Substitutions in a minibinder against a DUF2313 domain-containing protein

The target is a DUF2313 domain-containing protein from Kordiimonadales.

Target sequence: MTDFSDIDLIEDLPTLKMVPSFIEVIRHIPWFRTVGEQPSEAICTAADDYAASLGFPEAYAHFVPDWEEAAYALEANNYNSPGWEAEEQERASLTDRVLSVLDDQTFEMVFSHIASETIPVVEEYAEEVRDELLIMDEEFVVAVTGLAAQAIHQAALVMLTAEDEEHPLSKRIKLFELGRIPIGIQGTSFAIY

Starting binder sequence: SLSRYASAFLSEEEWRELFELVRKSGDGHALVYYQIAKAYYQRYRALANSDDDDEEKEERLEELEERTRSLLQKVVAELERR

Modelled complex:
């Protein structure tokens, strides 16, 4: 296991010592476990909180019932939707803050390590859910693993910058923690699986 | 051409070159696709160097190679969209 306890690195960015515990939290998320189910009140509240924090308080969460509809919504939101633009601005801002104290090589090494320790676990969850729901789309595992990897990357930036649970990207990963997949916000509609 | 990076068998220098291109682009999707591709590549290398020699090893290696290449194609597509 790579240990980011180098004294010089810790002095530059003390939150690096939290990377091992962050990885353990991520590995124990129940990835995708409630997709397609009737949303609980907690999931509805988390969806509303996320949309509002990102600047879309009038967006209404639309919980799609299956992967076919989720994939359609994902493709429709792939035109650089306003939600994606807002998420990207938040990610870029956090990235700039991390790169103000870490060089590019260290940044790549840290995020490659996080990806290598988390993505295989997410992929196993995706394969289990595919089999349980009898999903026939060969792209399902790669697609939902990619969406989770985006959220993990964003959550790692939140952790490294010491942002709290009110940050929009903290609220985004919360939806994955509840077993759901936020797809995109367009107009007054927030698609979530 | 950036299409040369859509290969599962990049050298260490080519991985570094691609990362620099991705970072300079400022594109978050390209960066995440790069990280996933690198993770699959590292798993490929680890499995290829293992002492395991069962029938599933070759099938798993082919799967990891295909996923690495597919994700690198996404990296290239994102970089060229700019």
């Amino acid at each position: 296991m790579t240990d980011f306890s180098d004294i010089d690195l810790i002095e530059d960015l003390p939150t690096l010592k939290m990377v091992p515990s962050f990885i353990e939290v991520i590995r124990h998320i129940p990835w995708f476990r409630t997709v397609g189910e009737q949303p609980s009140e907690a999931i509805c509240t988390a969806a509303d909180d996320y949309a509002a924090s990102l600047g879309f308080p009038e967006a209404y969460a639309h919980f799609v019932p299956d992967w076919e509809e989720a994939a359609y919504a994902l493709e429709a939101n792939n035109y650089n939707s306003p939600g994606w633009e807002a998420e990207e601005q938040e990610r870029a801002s956090l990235t700039d803050r991390v790169l103000s104290v870490l060089d590019d090589q260290t940044f790549e090494m840290v995020f490659s390590h996080i990806a290598s320790e988390t993505i295989p676990v997410v992929e196993e969850y995706a394969e289990e859910v595919r089999d349980e729901l009898l999903i026939m789309d060969e792209e399902f595992v790669v697609a939902v693993t990619g969406l989770a990897a985006q959220a993990i990357h964003q959550a790692a930036l939140v952790m490294l910058t010491a942002e709290d649970e009110e940050h929009p990207l903290s609220k985004r990963i919360k939806l994955f923690e509840l077993g759901r997949i936020p797809i995109g916000i367009q107009g007054t509609s927030f698609a979530i699986y | 051409s950036l299409s040369r990076y859509a290969s599962a068998f990049l050298s260490e220098e080519e991985w570094r070159e691609l990362f620099e291109l991705v970072r300079k682009s400022g594109d978050g999707h390209a960066l995440v696709y790069y990280q996933i591709a690198k993770a699959y590549y590292q798993r490929y290398r680890a499995l290829a160097n293992s002492d395991d020699d069962d029938e599933e090893k070759e099938e798993r290696l082919e799967e990891l190679e295909e996923r690495t290449r597919s994700l690198l194609q996404k990296v290239v597509a994102e970089l060229e969209r700019r």

All structures and effects on binding described here are computed, and none is measured.

Trial 1. The first substitution is Y to F at position 40, in the binder's second helix, where the tyrosine rests against target E123 and hydrogen bonds to it. By the model, the variant is less likely to bind than the starting design, so Y40 stays. Phenylalanine only grazes E123. It lacks just the hydroxyl, which suggests that the hydrogen bond matters.

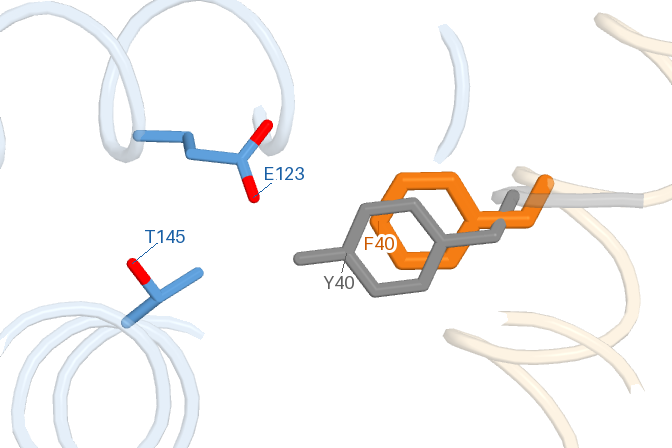
Y to F at position 40, with the old side chain in gray, the new one in orange, and target E123 and T145 in blue. In every panel, a dashed line is a polar contact in that particular model; the text goes by what most predictions agree on, which may be fewer bonds.

Trial 2. Near the start of the second helix, H to R at position 29 replaces a histidine that lies against target W84 and hydrogen bonds to it. The model finds this variant more likely to bind, and it becomes the best design so far. Arginine gives up that hydrogen bond but touches target Y79 as well as W84. Its length and flat guanidinium group probably suit this aromatic patch.

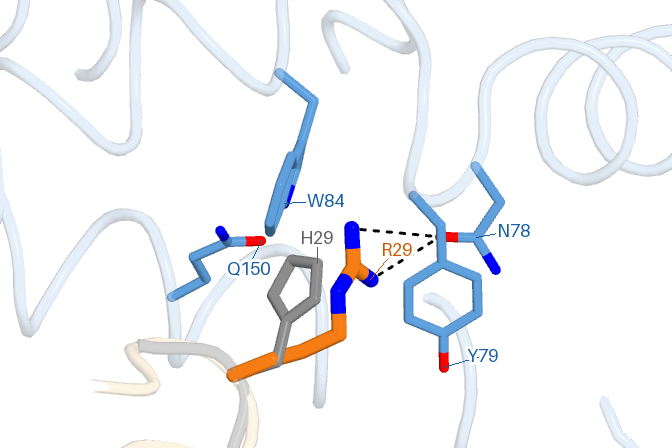
H to R at position 29, beside target N78, Y79 and W84.

Trial 3. R to G at position 29 removes the side chain lying against target Y79 and W84. Binding is predicted to be far less likely, and R29 is kept. Glycine hardly reaches W84, and binder E78 loses its hydrogen bond and packing with Y79. The lost contacts are a likely cause, and glycine's flexibility may also loosen the helix.

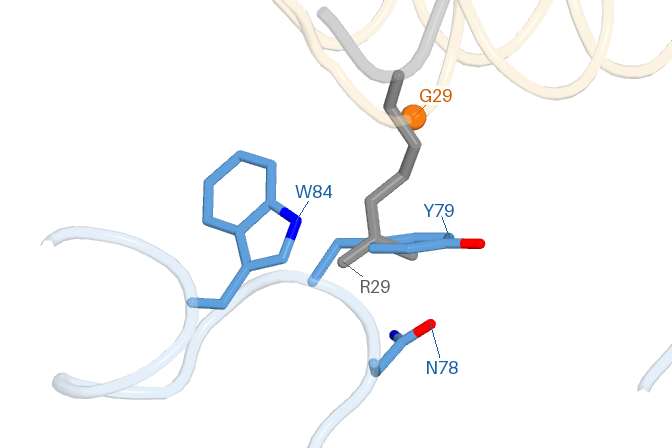
R to G at position 29, with target N78, Y79 and W84.

Trial 4. Y to F at position 40 is now made in the design carrying R29, again removing the hydroxyl that bonds to target E123. The result is less likely to bind, by the model, and is set aside. F40 has no stable contact, the binder shifts, and binder R43 loses its salt bridge to E123 while binder R29 leaves target Y79. The hydroxyl may help hold the whole helix in place.

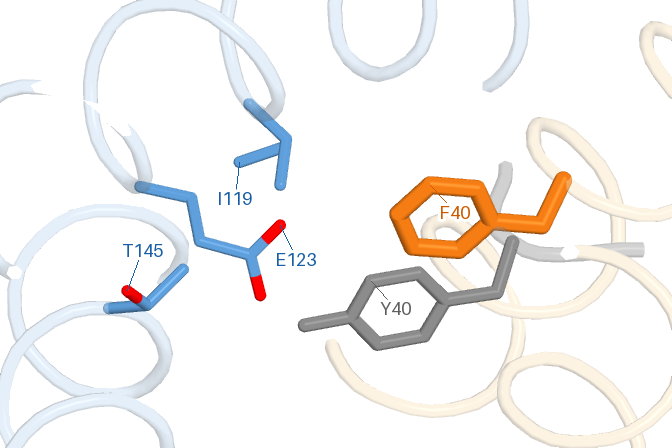
Y to F at position 40, near target I119, E123 and T145.

Trial 5. L to Y at position 31 changes a second-helix leucine that nestles against target F107 and H153. The model rates the variant far less likely to bind, so leucine remains. The binder cannot be placed reliably on the target, leaving no contacts to interpret. One possibility is that the rigid, larger ring does not fit.

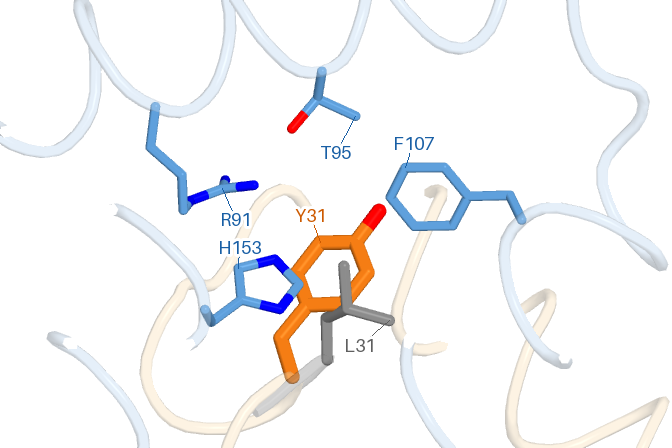
L to Y at position 31, among target R91, T95, F107 and H153.

Trial 6. L to R at position 31 puts a positive charge where leucine meets target F107 and H153. This design is far less likely to bind in the model and is dropped. Arginine only brushes target Q150, and the binder moves. The backbone hydrogen bonds from binder G26 and G28 to target R91 and E88 disappear, as does the contact of binder F19 with target D104. A long, charged side chain seems hard to accommodate here.

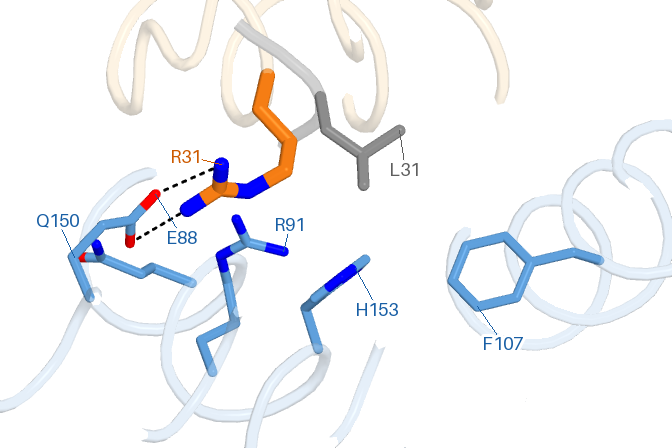
L to R at position 31, with target E88, R91, F107, Q150 and H153.

Trial 7. Farther along the second helix, R to A at position 43 trims a side chain that touches target P120 and forms a salt bridge with E123. Binding becomes less likely, by the model, so R43 stays. Alanine makes no lasting contact. Binder R60 pairs with E123 instead, but apparently does not make up for what R43 supplies.

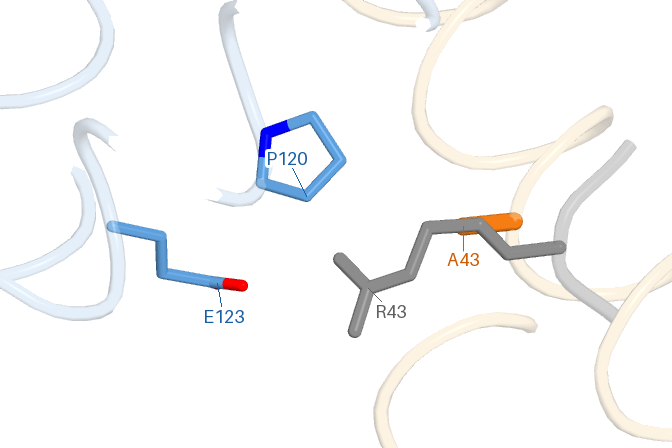
R to A at position 43, beside target P120 and E123.

Trial 8. R to Y at position 29 exchanges the arginine on target Y79 and W84 for an aromatic residue. The variant is predicted to be less likely to bind than the best design so far, which keeps R29. Tyrosine touches both residues and even hydrogen bonds to W84, so the contacts do not explain the result. A cation may simply suit these rings better.

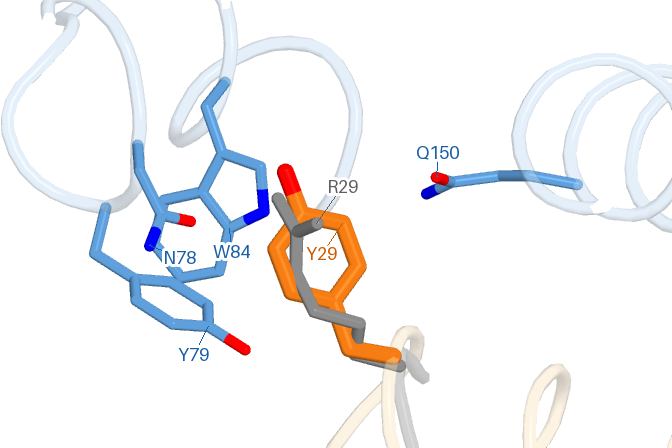
R to Y at position 29, near target N78, Y79 and W84.

Trial 9. In the third helix, L to W at position 71 enlarges a residue that scarcely reaches target V142. By the model, the design is far more likely to bind, and W71 is carried forward with R29. Tryptophan covers target V142, T145 and G146. Binder K74 now meets V142, and binder Y40 packs against target I119 instead of E123, although binder R43 loses its salt bridge. The broad indole probably fills space over G146, which has no side chain.

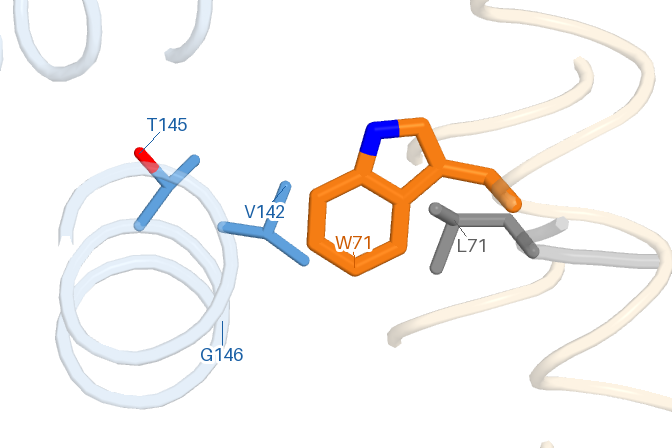
L to W at position 71, with target V142, T145 and G146.

Trial 10. L to S at position 31 puts a small polar residue in place of the leucine, which at this stage leans on target H153. The model makes this variant less likely to bind, and L31 is retained. Serine holds no consistent contact. Taken with tyrosine and arginine, this points to a site that prefers a medium-sized nonpolar side chain.

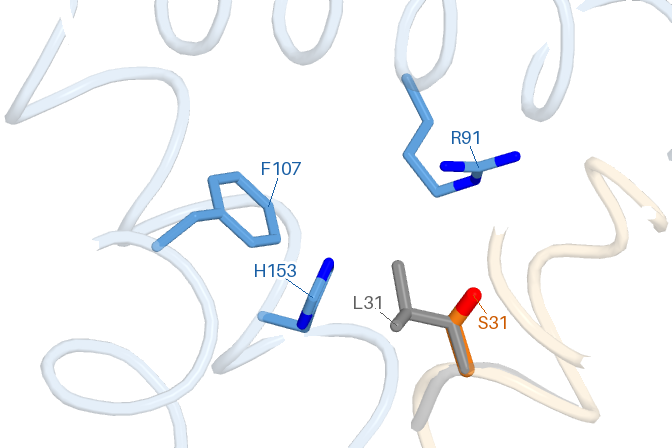
L to S at position 31, near target R91, F107 and H153.

Trial 11. W to Y at position 71 places a smaller aromatic where tryptophan spans target V142, T145 and G146. Binding is computed to be less likely, so tryptophan stays. Tyrosine keeps only the V142 contact. Like leucine, it appears too small to cover the patch.

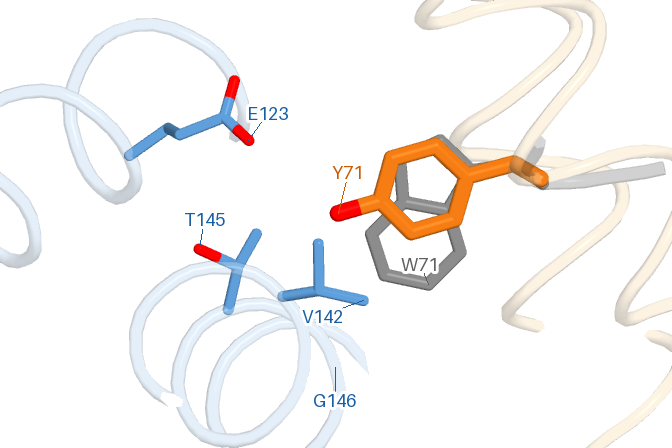
W to Y at position 71, with target V142, T145 and G146.

Trial 12. I to E at position 36 introduces an acid midway along the second helix, where isoleucine sits against target I119 and A149. The variant is far less likely to bind, by the model, and is discarded. Glutamate touches the same residues, but the binder is displaced: its G26, W71 and K74 lose contacts with target R91, T145 and V142, respectively. The likely cost is burying a charge against a nonpolar surface.

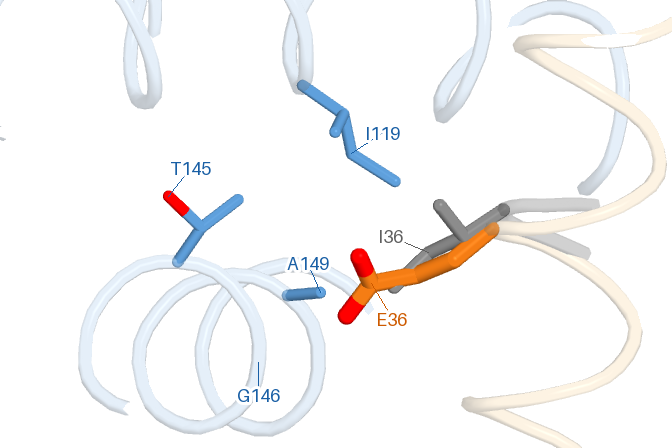
I to E at position 36, among target I119, T145, G146 and A149.

Trial 13. Q to F at position 35 replaces a second-helix glutamine that touches target F111 and hydrogen bonds to the side chain and backbone of target S112. The model judges the design more likely to bind, and F35 joins R29 and W71 in the best design so far. The ring contacts target F107, E108, F111, S112 and H153, while binder F19 gains a contact with F107. Broader packing in this largely aromatic site seems to outweigh the lost hydrogen bonds.

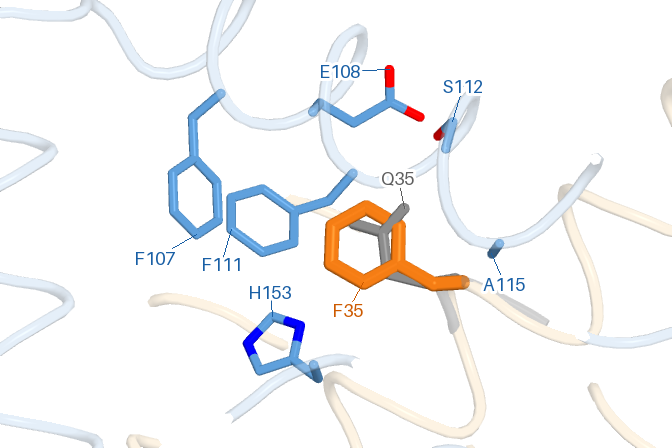
Q to F at position 35, with target F107, E108, F111, S112 and H153.

Trial 14. In the loop before the second helix, D to S at position 27 removes a negative charge close to target E88, itself negative. The variant is about as likely to bind, by the model, and D27 stays. Serine just skims target R91. Binder L31 and Y40 regain packing with target F107 and E123, respectively, while binder F19 loses F107. Any repulsion from D27 may be weak, or these changes may offset its removal.

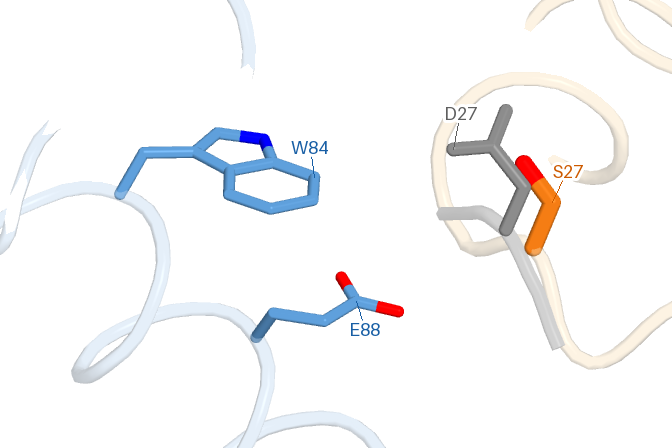
D to S at position 27, near target W84 and E88.

Trial 15. Y to F at position 5 alters a loop residue near the binder's N terminus that has no regular contact with the target. The predicted likelihood of binding is essentially unchanged, and the substitution is not kept. Phenylalanine makes no firm contact either, so this hydroxyl, unlike that of Y40, probably has no interface role.

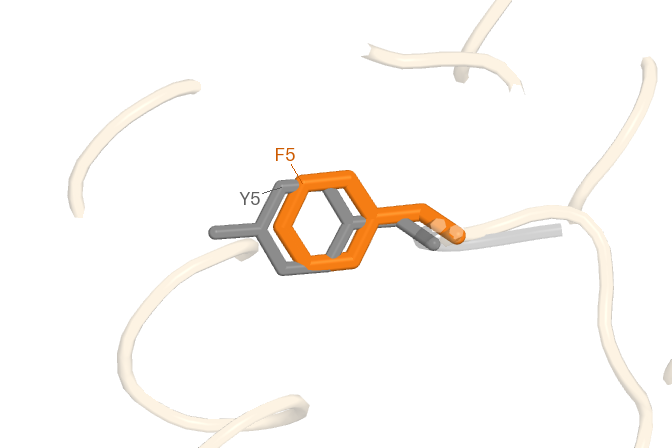
Y to F at position 5, with no target residue close enough to draw.

Trial 16. K to R at position 38 swaps one base for another at a second-helix salt bridge with target E108. The model finds binding about equally likely, so K38 remains. Arginine forms the same bridge, suggesting that either positive group serves.

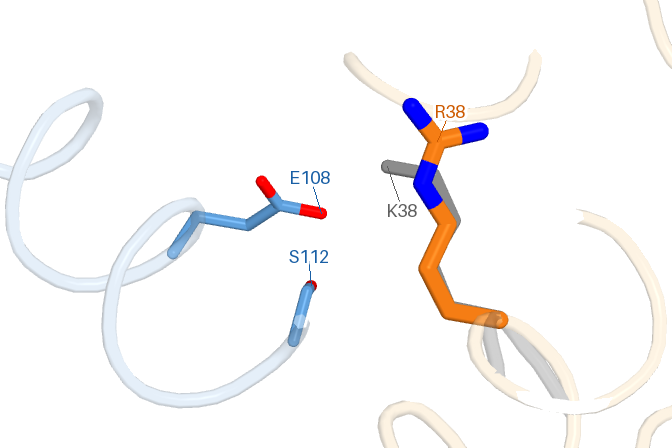
K to R at position 38, beside target E108 and S112.

Trial 17. E to A at position 59 removes a third-helix acid that has no stable partner on the target. By the model, the design is about as likely to bind as before, and E59 stays. Alanine also lies off the interface. Binder R29 stops packing against target N78, apparently at little cost.

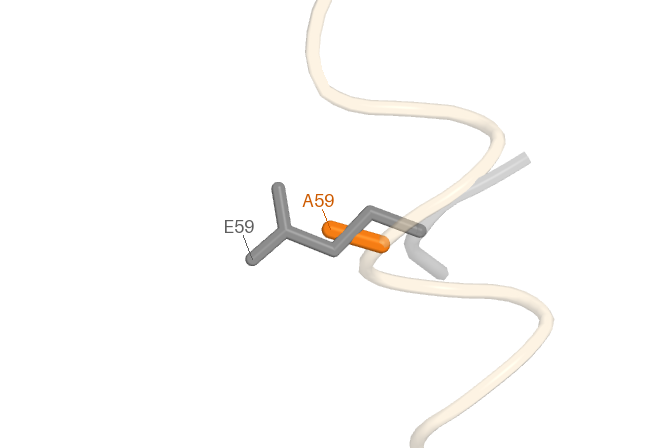
E to A at position 59, with no target residue near enough to show.

Trial 18. S to I at position 70 puts a branched nonpolar residue next to binder W71, replacing a serine with no persistent target contact. Binding is about as likely as before in the model, and S70 is retained. Isoleucine does reach target V142. Binder W71 and K74 already touch that valine, which may be why the added contact brings no clear gain.

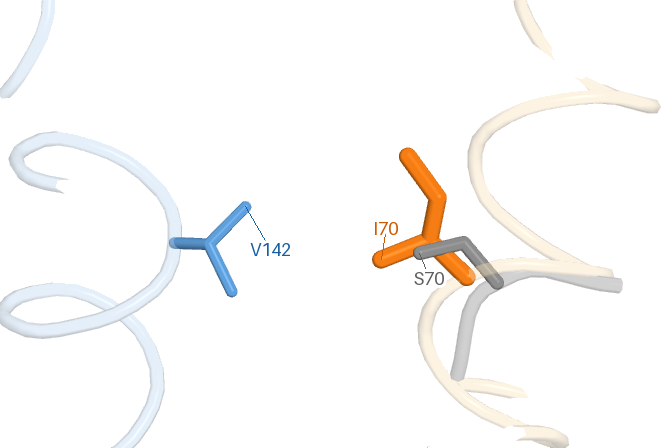
S to I at position 70, beside target V142.

The best design overall carries H to R at position 29, Q to F at position 35 and L to W at position 71. By the model, it is far more likely to bind than the starting design, and its interface is predicted with confidence.

Final binder sequence: SLSRYASAFLSEEEWRELFELVRKSGDGRALVYYFIAKAYYQRYRALANSDDDDEEKEERLEELEERTRSWLQKVVAELERR

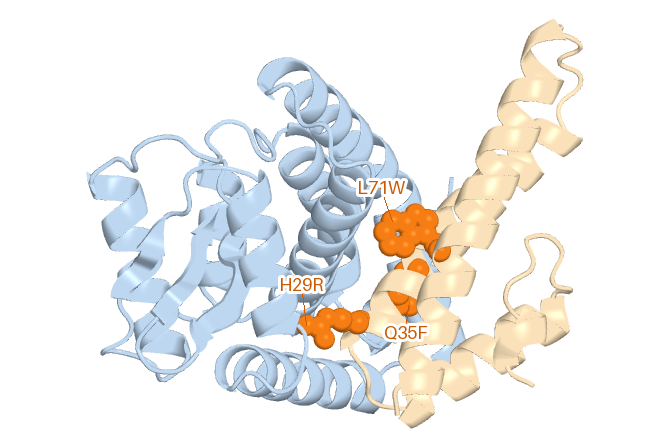
The final complex, with the target in pale blue, the binder in pale orange and the side chains that differ from the start as orange spheres.

For this target, the predictions favor a nonpolar face on the binder's second helix, supported by a large aromatic on the third. Tryptophan at position 71, over target V142, T145 and G146, gives the largest predicted gain. Position 35 favors phenylalanine among target F107, F111 and H153, position 31 a medium-sized aliphatic such as leucine, and position 36 a nonpolar residue such as isoleucine against target I119 and A149.

Around this core, the predictions favor arginine at position 29 beside target N78 and W84, tyrosine at 40 to hydrogen bond with target E123, and arginine at 43 reaching target P120. Either lysine or arginine at 38 pairs with target E108. They weigh against a charge at 31 or 36, a bulky ring or small polar residue at 31, glycine or tyrosine at 29, losing the hydroxyl at 40, and smaller side chains at 43 or 71. The substitutions tried at positions 5, 27, 59 and 70 make little predicted difference.